# Nanobody recognition of an endospore appendage protein

The target was the endospore appendages core domain-containing protein from Bacillaceae.

Target sequence: MASCSDCFDCFNTDTTVSCDFVKDKVCVGWSMPQGVNQDIYVTSGVNVFSSGFVAYDSGAAEFISVTFYNDGTQVGTPLIVYAGGSVSFTATNFTRIEVTVPDSEEGDISSGLVCLTPRYQVNCDAV

Starting nanobody, numbered sequentially along the chain: QVQLQESGGGLVQAGGSLRLSCAASGNTSGLDLMGWYRQAPGKEREFVAAINTDGEIVYADSVKGRFTISRDNAKNTVYLQMNSLKPEDTAVYYCASINDKYWGQGTQVTVSS

This is the structural model for those sequences.
């Protein structure tokens, strides 16, 4: 019966599935006029989950609104970030982040920072 | 395709109170962040208060402690309770869907001394 103990490796099925996650770190300044909605983070072809923060550093608007979308579908409720403050988040299943600067003073520019650590799955192959 | 209808404006003496209502109709599924702005004659429109569907609230400093915003999600209605009114609160008050940029027609609030 010599074959069966050594053959347990021979019966190993290659049904193991391995999935890798890409981990990124993104920090970028954002700047936009009052009354404008603008994407500050966009993916192409992937859904991500991420922790991060949005900071509102300068502007006349008393707050900004931060909305996560999966394509055209809003994910969760918008975050409210007061002027001079920041809000951290953990969000899943989104493809873009949009900042809304409410109407304020004519000609005003709002600006700040966004940092996040997006995670997204790449290929799952049987090996 | 959203309509916002304000009500509850009027004339009140200083120190008095008014309650504004804003009823939303049409496709209300995207009305998360709702709020109030006001515009006095000869001035730019200014932010007053906002509330989201989770009940998170923002007030302008000029009204904090005197005004209270609330909402009834089942009725798609946002309220602004205005107490301790001052003559400088005299303005047209506008309801807004802030992220989607829908605006109501406005309701006049006049505070006499």
């Amino acid at each position: 019966m010599a074959s069966c103990s050594d053959c347990f490796d021979c019966f190993n099925t290659d049904t193991t599935v391995s999935c890798d996650f890409v981990k990124d770190k993104v920090c970028v300044g954002w700047s936009m006029p009052q009354g404008v909605n603008q994407d500050i983070y966009v993916t192409s072809g992937v859904n991500v989950f991420s922790s991060g923060f949005v900071a509102y550093d300068s502007g006349a608007a008393e707050f900004i609104s931060v909305t996560f979308y999966n394509d055209g579908t809003q994910v969760g409720t918008p975050l409210i970030v007061y002027a001079g403050g920041s809000v951290s988040f953990t969000a899943t299943n989104f493809t873009r982040i949009e900042v809304t600067v409410p109407d304020s003073e004519e000609g005003d520019i709002s600006s700040g920072l966004v940092c996040l650590t997006p995670r997204y799955q790449v290929n799952c192959d049987a090996v | 395709q959203v309509q916002l209808q304000e009500s509850g404006g009027g004339l009140v003496q200083a120190g008095g109170s008014l309650r504004l209502s804003c009823a939303a109709s049409g496709n209300t599924s995207g009305l998360d962040l709702m709020g109030w702005y006001r515009q006095a004659p000869g001035k730019e429109r200014e932010f007053v208060a906002a509330i989201n569907t989770d009940g998170e609230i923002v007030y302008a400093d000029s009204v904090k402690g005197r005004f209270t915003i609330s909402r009834d999600n089942a009725k798609n209605t946002v309220y602004l309770q205005m107490n301790s009114l001052k003559p400088e609160d005299t303005a047209v008050y506008y309801c807004a869907s802030i992220n989607d940029k829908y605006w109501g027609q406005g309701t006049q609030v006049t505070v006499s001394s």

The structures and binding effects described here, however believable, were computed and not measured.

## CDR1 and its neighbours at target Phe63 and Pro78

Trial 1 made the nanobody replacements D32T, L33T and I98G, and gave a large predicted loss against the starting design, the first incumbent. In CDR1, Asp32 had hydrogen-bonded to target Gln74 and rested against target Pro78, while Leu33 lay on target Phe63. In CDR3, Ile98 had touched target Phe63 and Pro102. The variant could not be placed reliably, perhaps because threonine and glycine offered too little hydrocarbon to the target's aromatic ring.

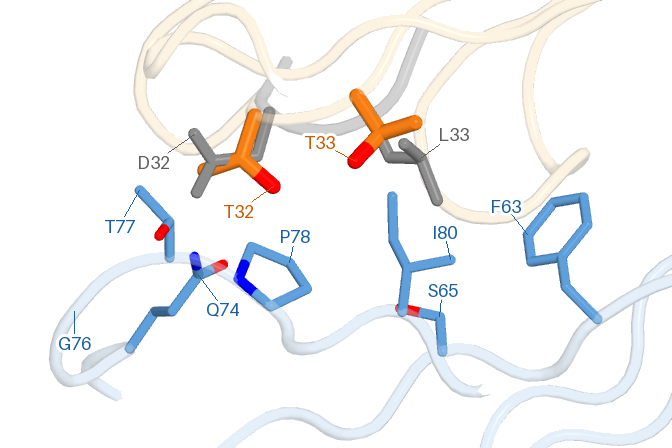
D32T and L33T laid onto the earlier pose near target Phe63, Gln74 and Pro78, with old side chains gray, new ones orange and target residues blue. In every panel, a dashed line is a polar contact in that particular model; the text goes by what most predictions agree on, which may be fewer bonds.

Trial 2 combined L33V, A50T and N99L, also for a large predicted loss. The binder's Leu33 had met target Phe63, which its Ala50 only grazed. Binder Asn99 had lain against target Thr100 and hydrogen-bonded to target Ser65, with a backbone bond to target Asn37. A leucine side chain cannot form hydrogen bonds, which may help explain why no dependable complex emerged.

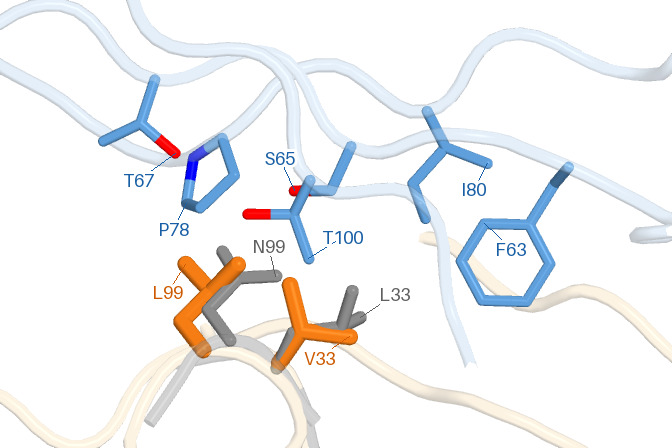
N99L and L33V superimposed on the earlier pose beside target Phe63, Ser65 and Thr100.

In trial 3, D32Y and T53I produced a predicted gain, and both entered the incumbent. Binder Tyr32 gave up the hydrogen bond to target Gln74 but lay against both that residue and target Pro78. Binder Ile53 settled against target Thr77, which threonine had scarcely reached. Elsewhere, binder Ala50 closed on target Phe63, binder Asn52 hydrogen-bonded to the backbone of target Pro78, and binder Asn99 added a bond to target Thr100. Aromatic rings often pair well with proline, although the gain could not be assigned to either replacement alone.

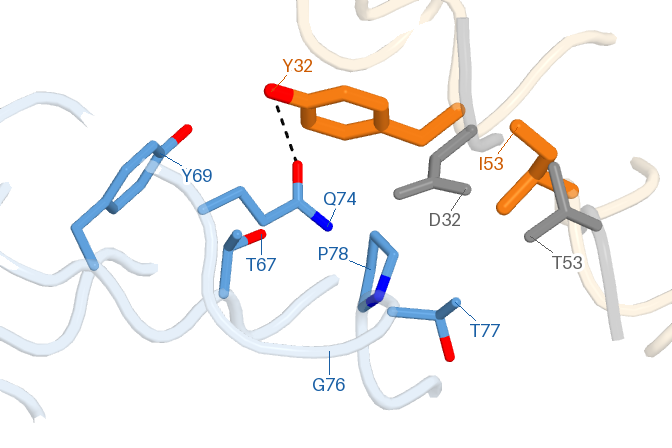
D32Y and T53I with target Gln74, Thr77 and Pro78.

Y32P, L33K and D54N, tested in trial 4, brought a large predicted loss. The binder's Tyr32 had covered target Gln74 and Pro78, its Leu33 had met target Phe63 and Ile80, and its Asp54 had skimmed target Thr77. No trustworthy binding geometry remained. Proline removed the aromatic ring and constrained the loop, while lysine brought a charge to a nonpolar patch, so either could have been costly.

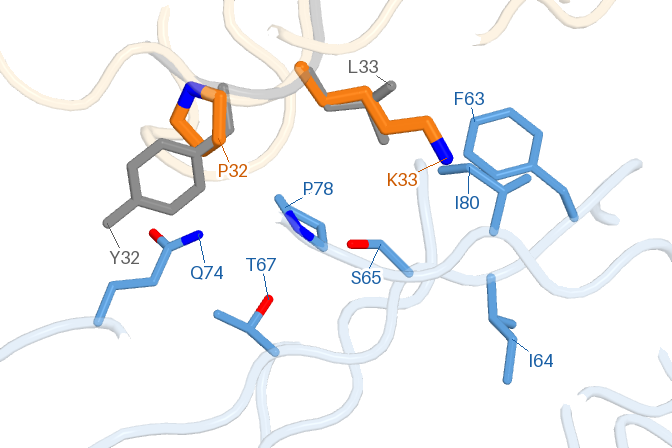
L33K and Y32P overlaid on the earlier pose near target Phe63, Pro78 and Ile80.

## CDR3 at target Thr100 and Pro102

Trial 5 paired Y32F with I98G, and the predicted loss was large, with no reliable placement of the binder. Phenylalanine preserved the ring that had touched target Gln74 and Pro78, dropping only its hydroxyl. Glycine removed the whole side chain that had met target Pro102 and probably loosened CDR3. As the more drastic change, I98G was the likelier cause, but it was not isolated.

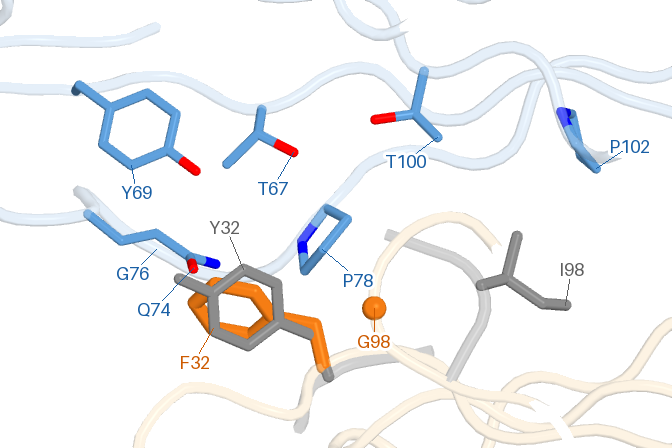
Y32F and I98G laid onto the earlier pose with target Gln74, Pro78 and Pro102.

With E56D, I98P and N99M, trial 6 likewise ended in a large predicted loss and an uncertain complex. Aspartate shortened the binder side chain that had reached target Ile80, and proline restricted the backbone where isoleucine had met target Pro102. Methionine was a poor chemical substitute for binder Asn99, whose amide had hydrogen-bonded to target Ser65 and Thr100.

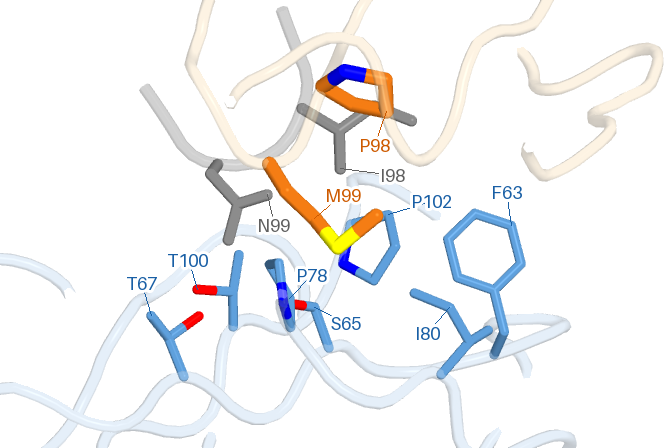
N99M and I98P with target Ser65, Thr100 and Pro102.

## CDR1 and CDR2 around target Phe63, Pro78 and Ile80

Trial 7 introduced Y32S, L33Y and A50R, at a large predicted loss. Serine removed the ring that had lain against target Gln74 and Pro78. The binder's Leu33 and Ala50 had shared target Phe63, with leucine also reaching target Ile80. Enlarging both, and charging one, may have crowded that patch, though the variant had no settled orientation in which to check this.

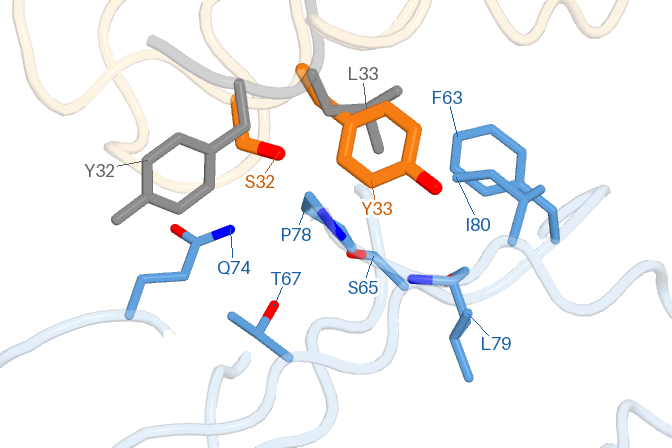
L33Y and Y32S superimposed on the earlier pose near target Phe63, Pro78 and Ile80.

The replacements L33T, D54E and I57L in trial 8 led to another large predicted loss, leaving the binder's position unresolved. Threonine was shorter and more polar than the leucine that had spanned target Phe63 and Ile80. The other changes looked milder, since binder Asp54 had only brushed target Thr77 and binder Ile57 had made a backbone hydrogen bond to target Tyr82. This suggested, without proving, a need for leucine's nonpolar reach.

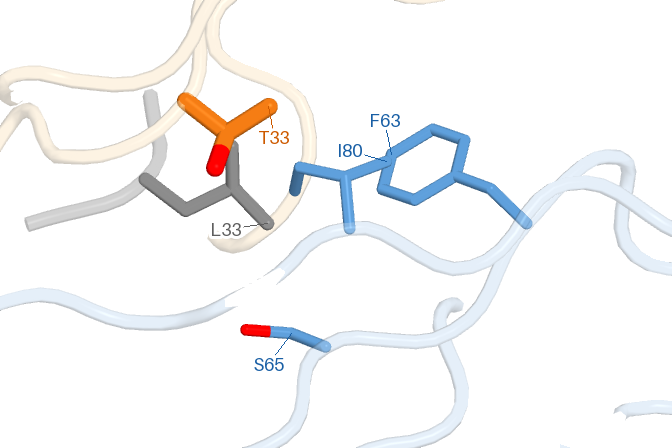
L33T beside target Phe63, Ser65 and Ile80.

For Y32W and I53Q in trial 9, the result was a predicted loss. Binder Trp32 kept the contacts with target Gln74 and Pro78 and even hydrogen-bonded to the former. Binder Gln53, however, found no lasting partner where isoleucine had met target Thr77. The hydrogen bonds from binder Asn52 to the backbone of target Pro78 and from binder Asn99 to target Thr100 also vanished. A local bond apparently failed to compensate for the wider changes.

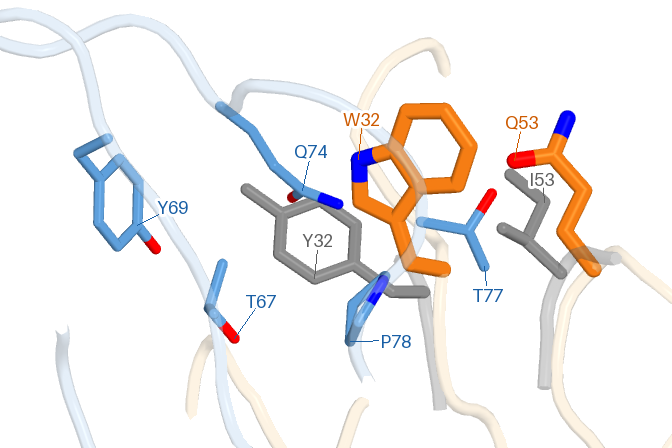
Y32W and I53Q with target Gln74, Thr77 and Pro78.

## CDR3 near target Gly35 and Pro102, with CDR1

Trial 10 made D100N and K101G and incurred a large predicted loss. Binder Asp100 had no persistent target contact, whereas binder Lys101 had hydrogen-bonded to the backbone of target Gly35 and Val101. Lysine's long chain can deliver an amino group to exposed carbonyls. Its removal offered a plausible reason why no credible complex formed in the prediction.

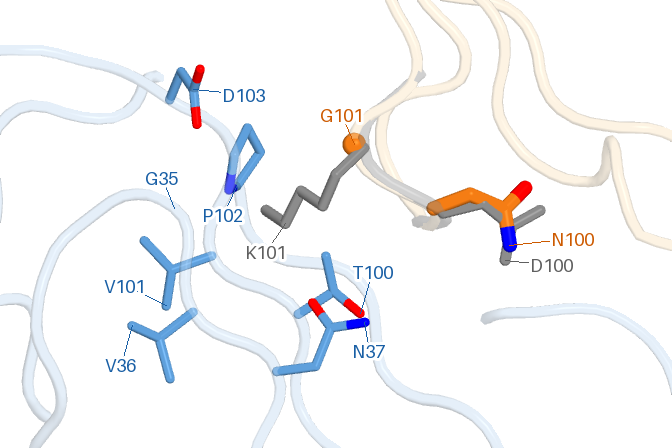
K101G and D100N overlaid on the earlier pose near target Gly35, Val101 and Asp103.

Y32F, L33Y and K101N followed in trial 11, again with a large predicted loss and no dependable geometry. Asparagine may have been too short to reach the backbone of target Gly35 and Val101 as lysine had. Yet the variant also dropped a hydroxyl near target Gln74 and enlarged the side chain facing target Phe63 and Ile80, so the cause remained open.

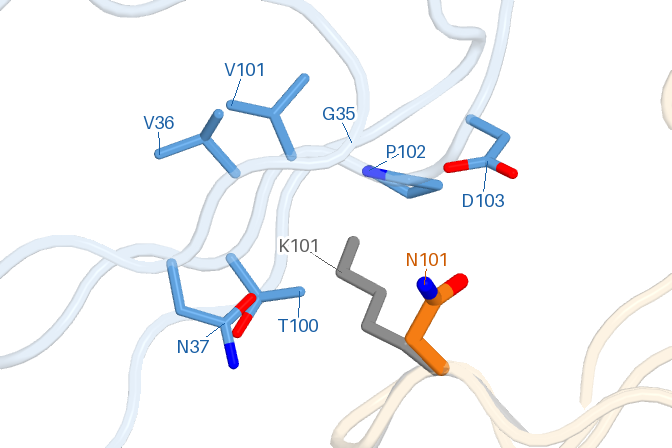
K101N laid onto the earlier pose beside target Gly35, Asn37 and Val101.

When trial 12 applied Y32K, D54N and I98F, a large predicted loss resulted. A flexible, charged chain replaced the ring at target Gln74 and Pro78, and a bulky ring replaced isoleucine at target Pro102. Either seemed more disruptive than neutralizing binder Asp54, whose contact with target Thr77 was marginal. The new contacts were too uncertain to read.

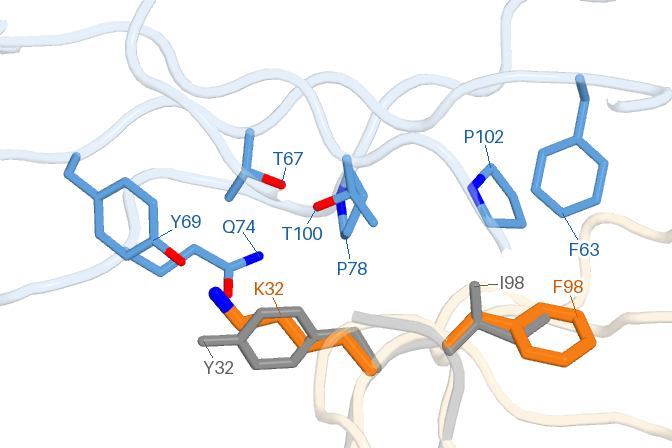
Y32K and I98F superimposed on the earlier pose with target Gln74, Pro78 and Pro102.

## CDR2 and its neighbours along target Thr77 to Tyr82

Trial 13 combined N52L, I53T and D54Q for a predicted gain, and this variant became the incumbent. Binder Leu52 exchanged asparagine's hydrogen bond to the target backbone for nonpolar contact with target Pro78 and Ile80. Binder position 53 returned to threonine and let go of target Thr77, which the binder's longer Gln54 now engaged.

Binder Tyr32 also acquired a hydrogen bond to target Thr67, while binder Leu33 left target Ile80 and binder Asn99 lost its bonds to target Ser65 and Thr100. Better coverage of the target from Thr77 to Ile80 may have outweighed the lost bonds, although no replacement could be credited separately.

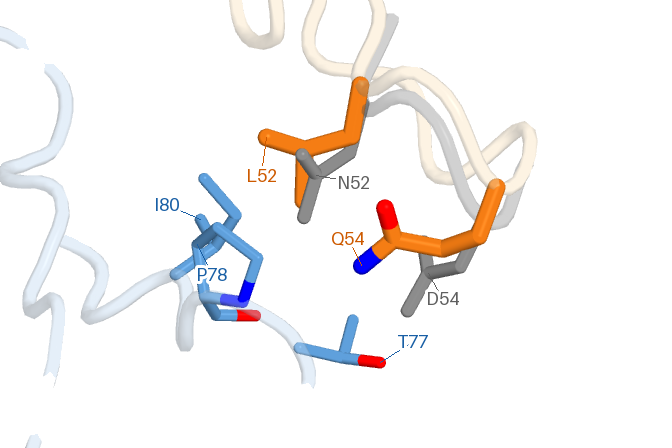
N52L and D54Q with target Thr77, Pro78 and Ile80.

In trial 14, Y32G and Y59W yielded a large predicted loss, and the binder could no longer be positioned with confidence. Glycine erased the side chain that had bonded to target Thr67 and covered target Pro78. Binder Tyr59 had only grazed target Glu62, making the missing ring the readier explanation, though tryptophan's bulk could have contributed.

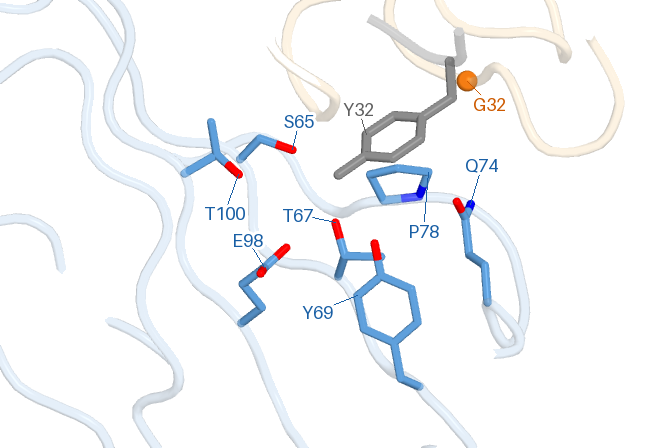
Y32G near target Thr67, Gln74 and Pro78.

I57V and D100P, the replacements of trial 15, gave a predicted gain and were carried forward. Binder Val57 made only glancing contact with target Tyr82, where isoleucine had formed a backbone hydrogen bond. Binder Pro100, like the aspartate before it, had no stable target partner.

Its neighbours nevertheless rearranged. Binder Asn99 traded its backbone bond to target Asn37 for close contact with that residue and gained hydrogen bonds to target Glu98 and Thr100. Binder Lys101 lost bonds to target Asn37 and the backbone of target Val101. The replaced residues' own contacts did not explain the gain, but proline may have stiffened CDR3 in a useful shape.

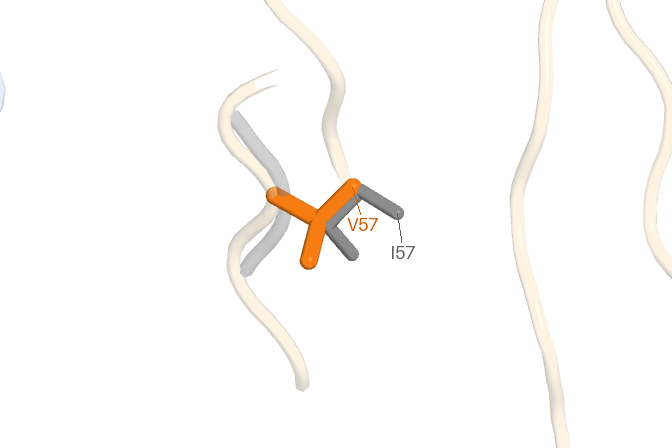
I57V, with no target residue near enough to be drawn.

## The binder loops across target Thr100, Phe63 and Pro78

Trial 16 tested Y32R and N99V, and a large predicted loss followed. Arginine replaced the ring on target Pro78 with a charged chain. Binder Asn99 had nestled against target Asn37 and Thr100 and hydrogen-bonded to target Glu98 and Thr100, a polar setting that valine probably suited poorly. No convincing bound arrangement was found.

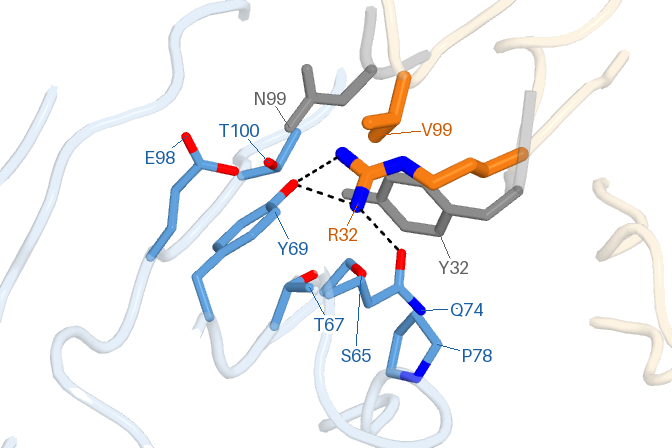
Y32R and N99V with target Pro78, Glu98 and Thr100.

From V57Y and I98Q in trial 17 came a large predicted loss and an ill-defined complex. Tyrosine added bulk where binder Val57 had hardly reached target Tyr82. Glutamine put an amide where isoleucine had met target Pro102, plausibly a poorer partner for that nonpolar ring.

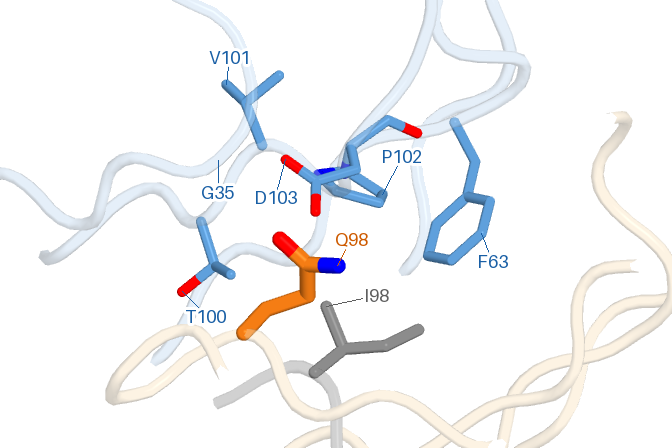
I98Q beside target Phe63, Thr100 and Pro102.

Trial 18 joined V58T to I98F, also producing a large predicted loss with no reliable orientation. Threonine resembled valine in shape but introduced a hydroxyl where binder Val58 had touched the rings of target Phe63 and Tyr82. Phenylalanine, in place of the isoleucine at target Pro102, had also appeared in trial 12. This hinted that shape mattered there as well as hydrophobicity, although both trials carried other replacements.

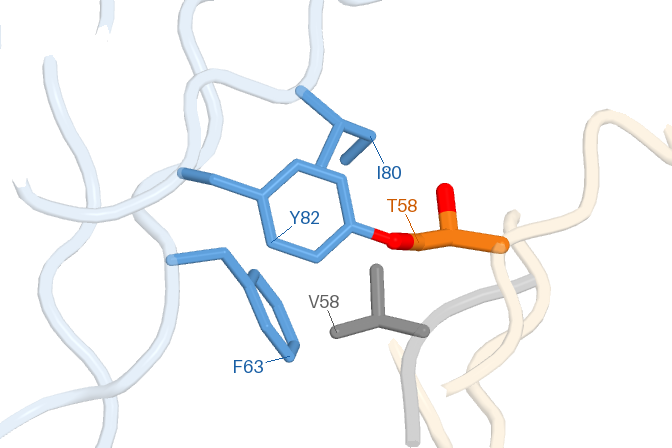
V58T with target Phe63, Ile80 and Tyr82.

Y32W, L52M and E56L amounted to a predicted loss in trial 19. Binder Trp32 stayed on target Pro78 and also reached target Ser65. Binder Met52 retained leucine's contacts with target Pro78 and Ile80, and binder Leu56 met target Ile80 as glutamate had. Binder Asn99 slipped from target Asn37, but the contacts otherwise offered little explanation.

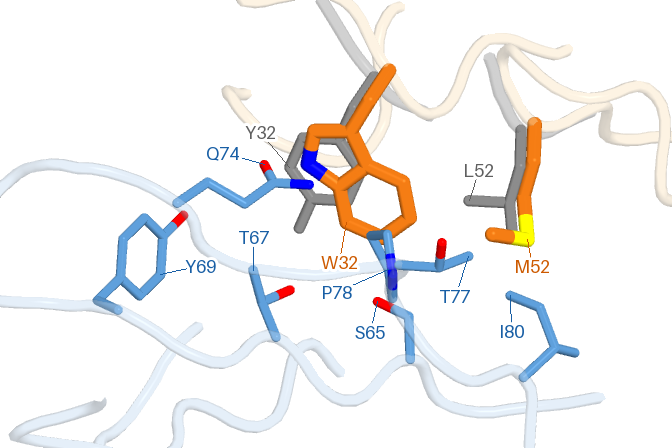
Y32W and L52M with target Ser65, Pro78 and Ile80.

## The interface as a whole

The best design was the incumbent from trial 15, a large predicted gain over the start with a confidently modelled interface. It carried D32Y, N52L, D54Q, I57V and D100P, the earlier T53I having been reversed.

Final nanobody sequence: QVQLQESGGGLVQAGGSLRLSCAASGNTSGLYLMGWYRQAPGKEREFVAAILTQGEVVYADSVKGRFTISRDNAKNTVYLQMNSLKPEDTAVYYCASINPKYWGQGTQVTVSS

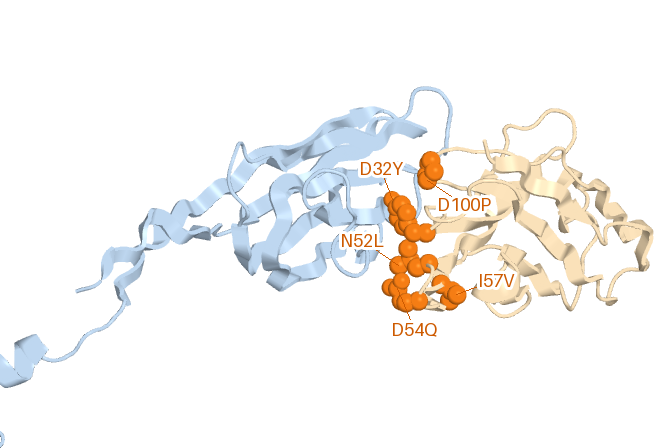
The whole final complex, with the target pale blue, the binder pale orange and side chains differing from the start as orange spheres.

The predictions favored close coverage of the target's nonpolar surface. At target Pro78 and Ile80, this meant an aromatic tyrosine at binder position 32 and an aliphatic leucine at 52, with binder Gln54 reaching target Thr77. The binder's Leu33, Phe47, Ala50 and Val58 surrounded target Phe63, and its branched Ile98 met target Pro102.

On the polar side, they favored an amide at binder position 99 to bond with target Glu98 and Thr100, and they accommodated proline next to it. A long, positive side chain suited binder position 101, where lysine bonded to the backbone of target Gly35 and formed a salt bridge with target Asp103. The binder's framework residues Tyr37 and Trp103 also met that aspartate.

The predictions disfavored every combination that replaced binder Leu33, Val58, Ile98, Asn99 or Lys101, enlarged its Ala50, or exchanged its Tyr32, even for another aromatic residue. Because replacements always came in groups, each positional preference remained an inference. Overall, the predictions favored keeping the contacts at target Phe63 and the contact residues of CDR3 while extending coverage around target Pro78, and avoiding charge, glycine or excess bulk at the binder's nonpolar contacts.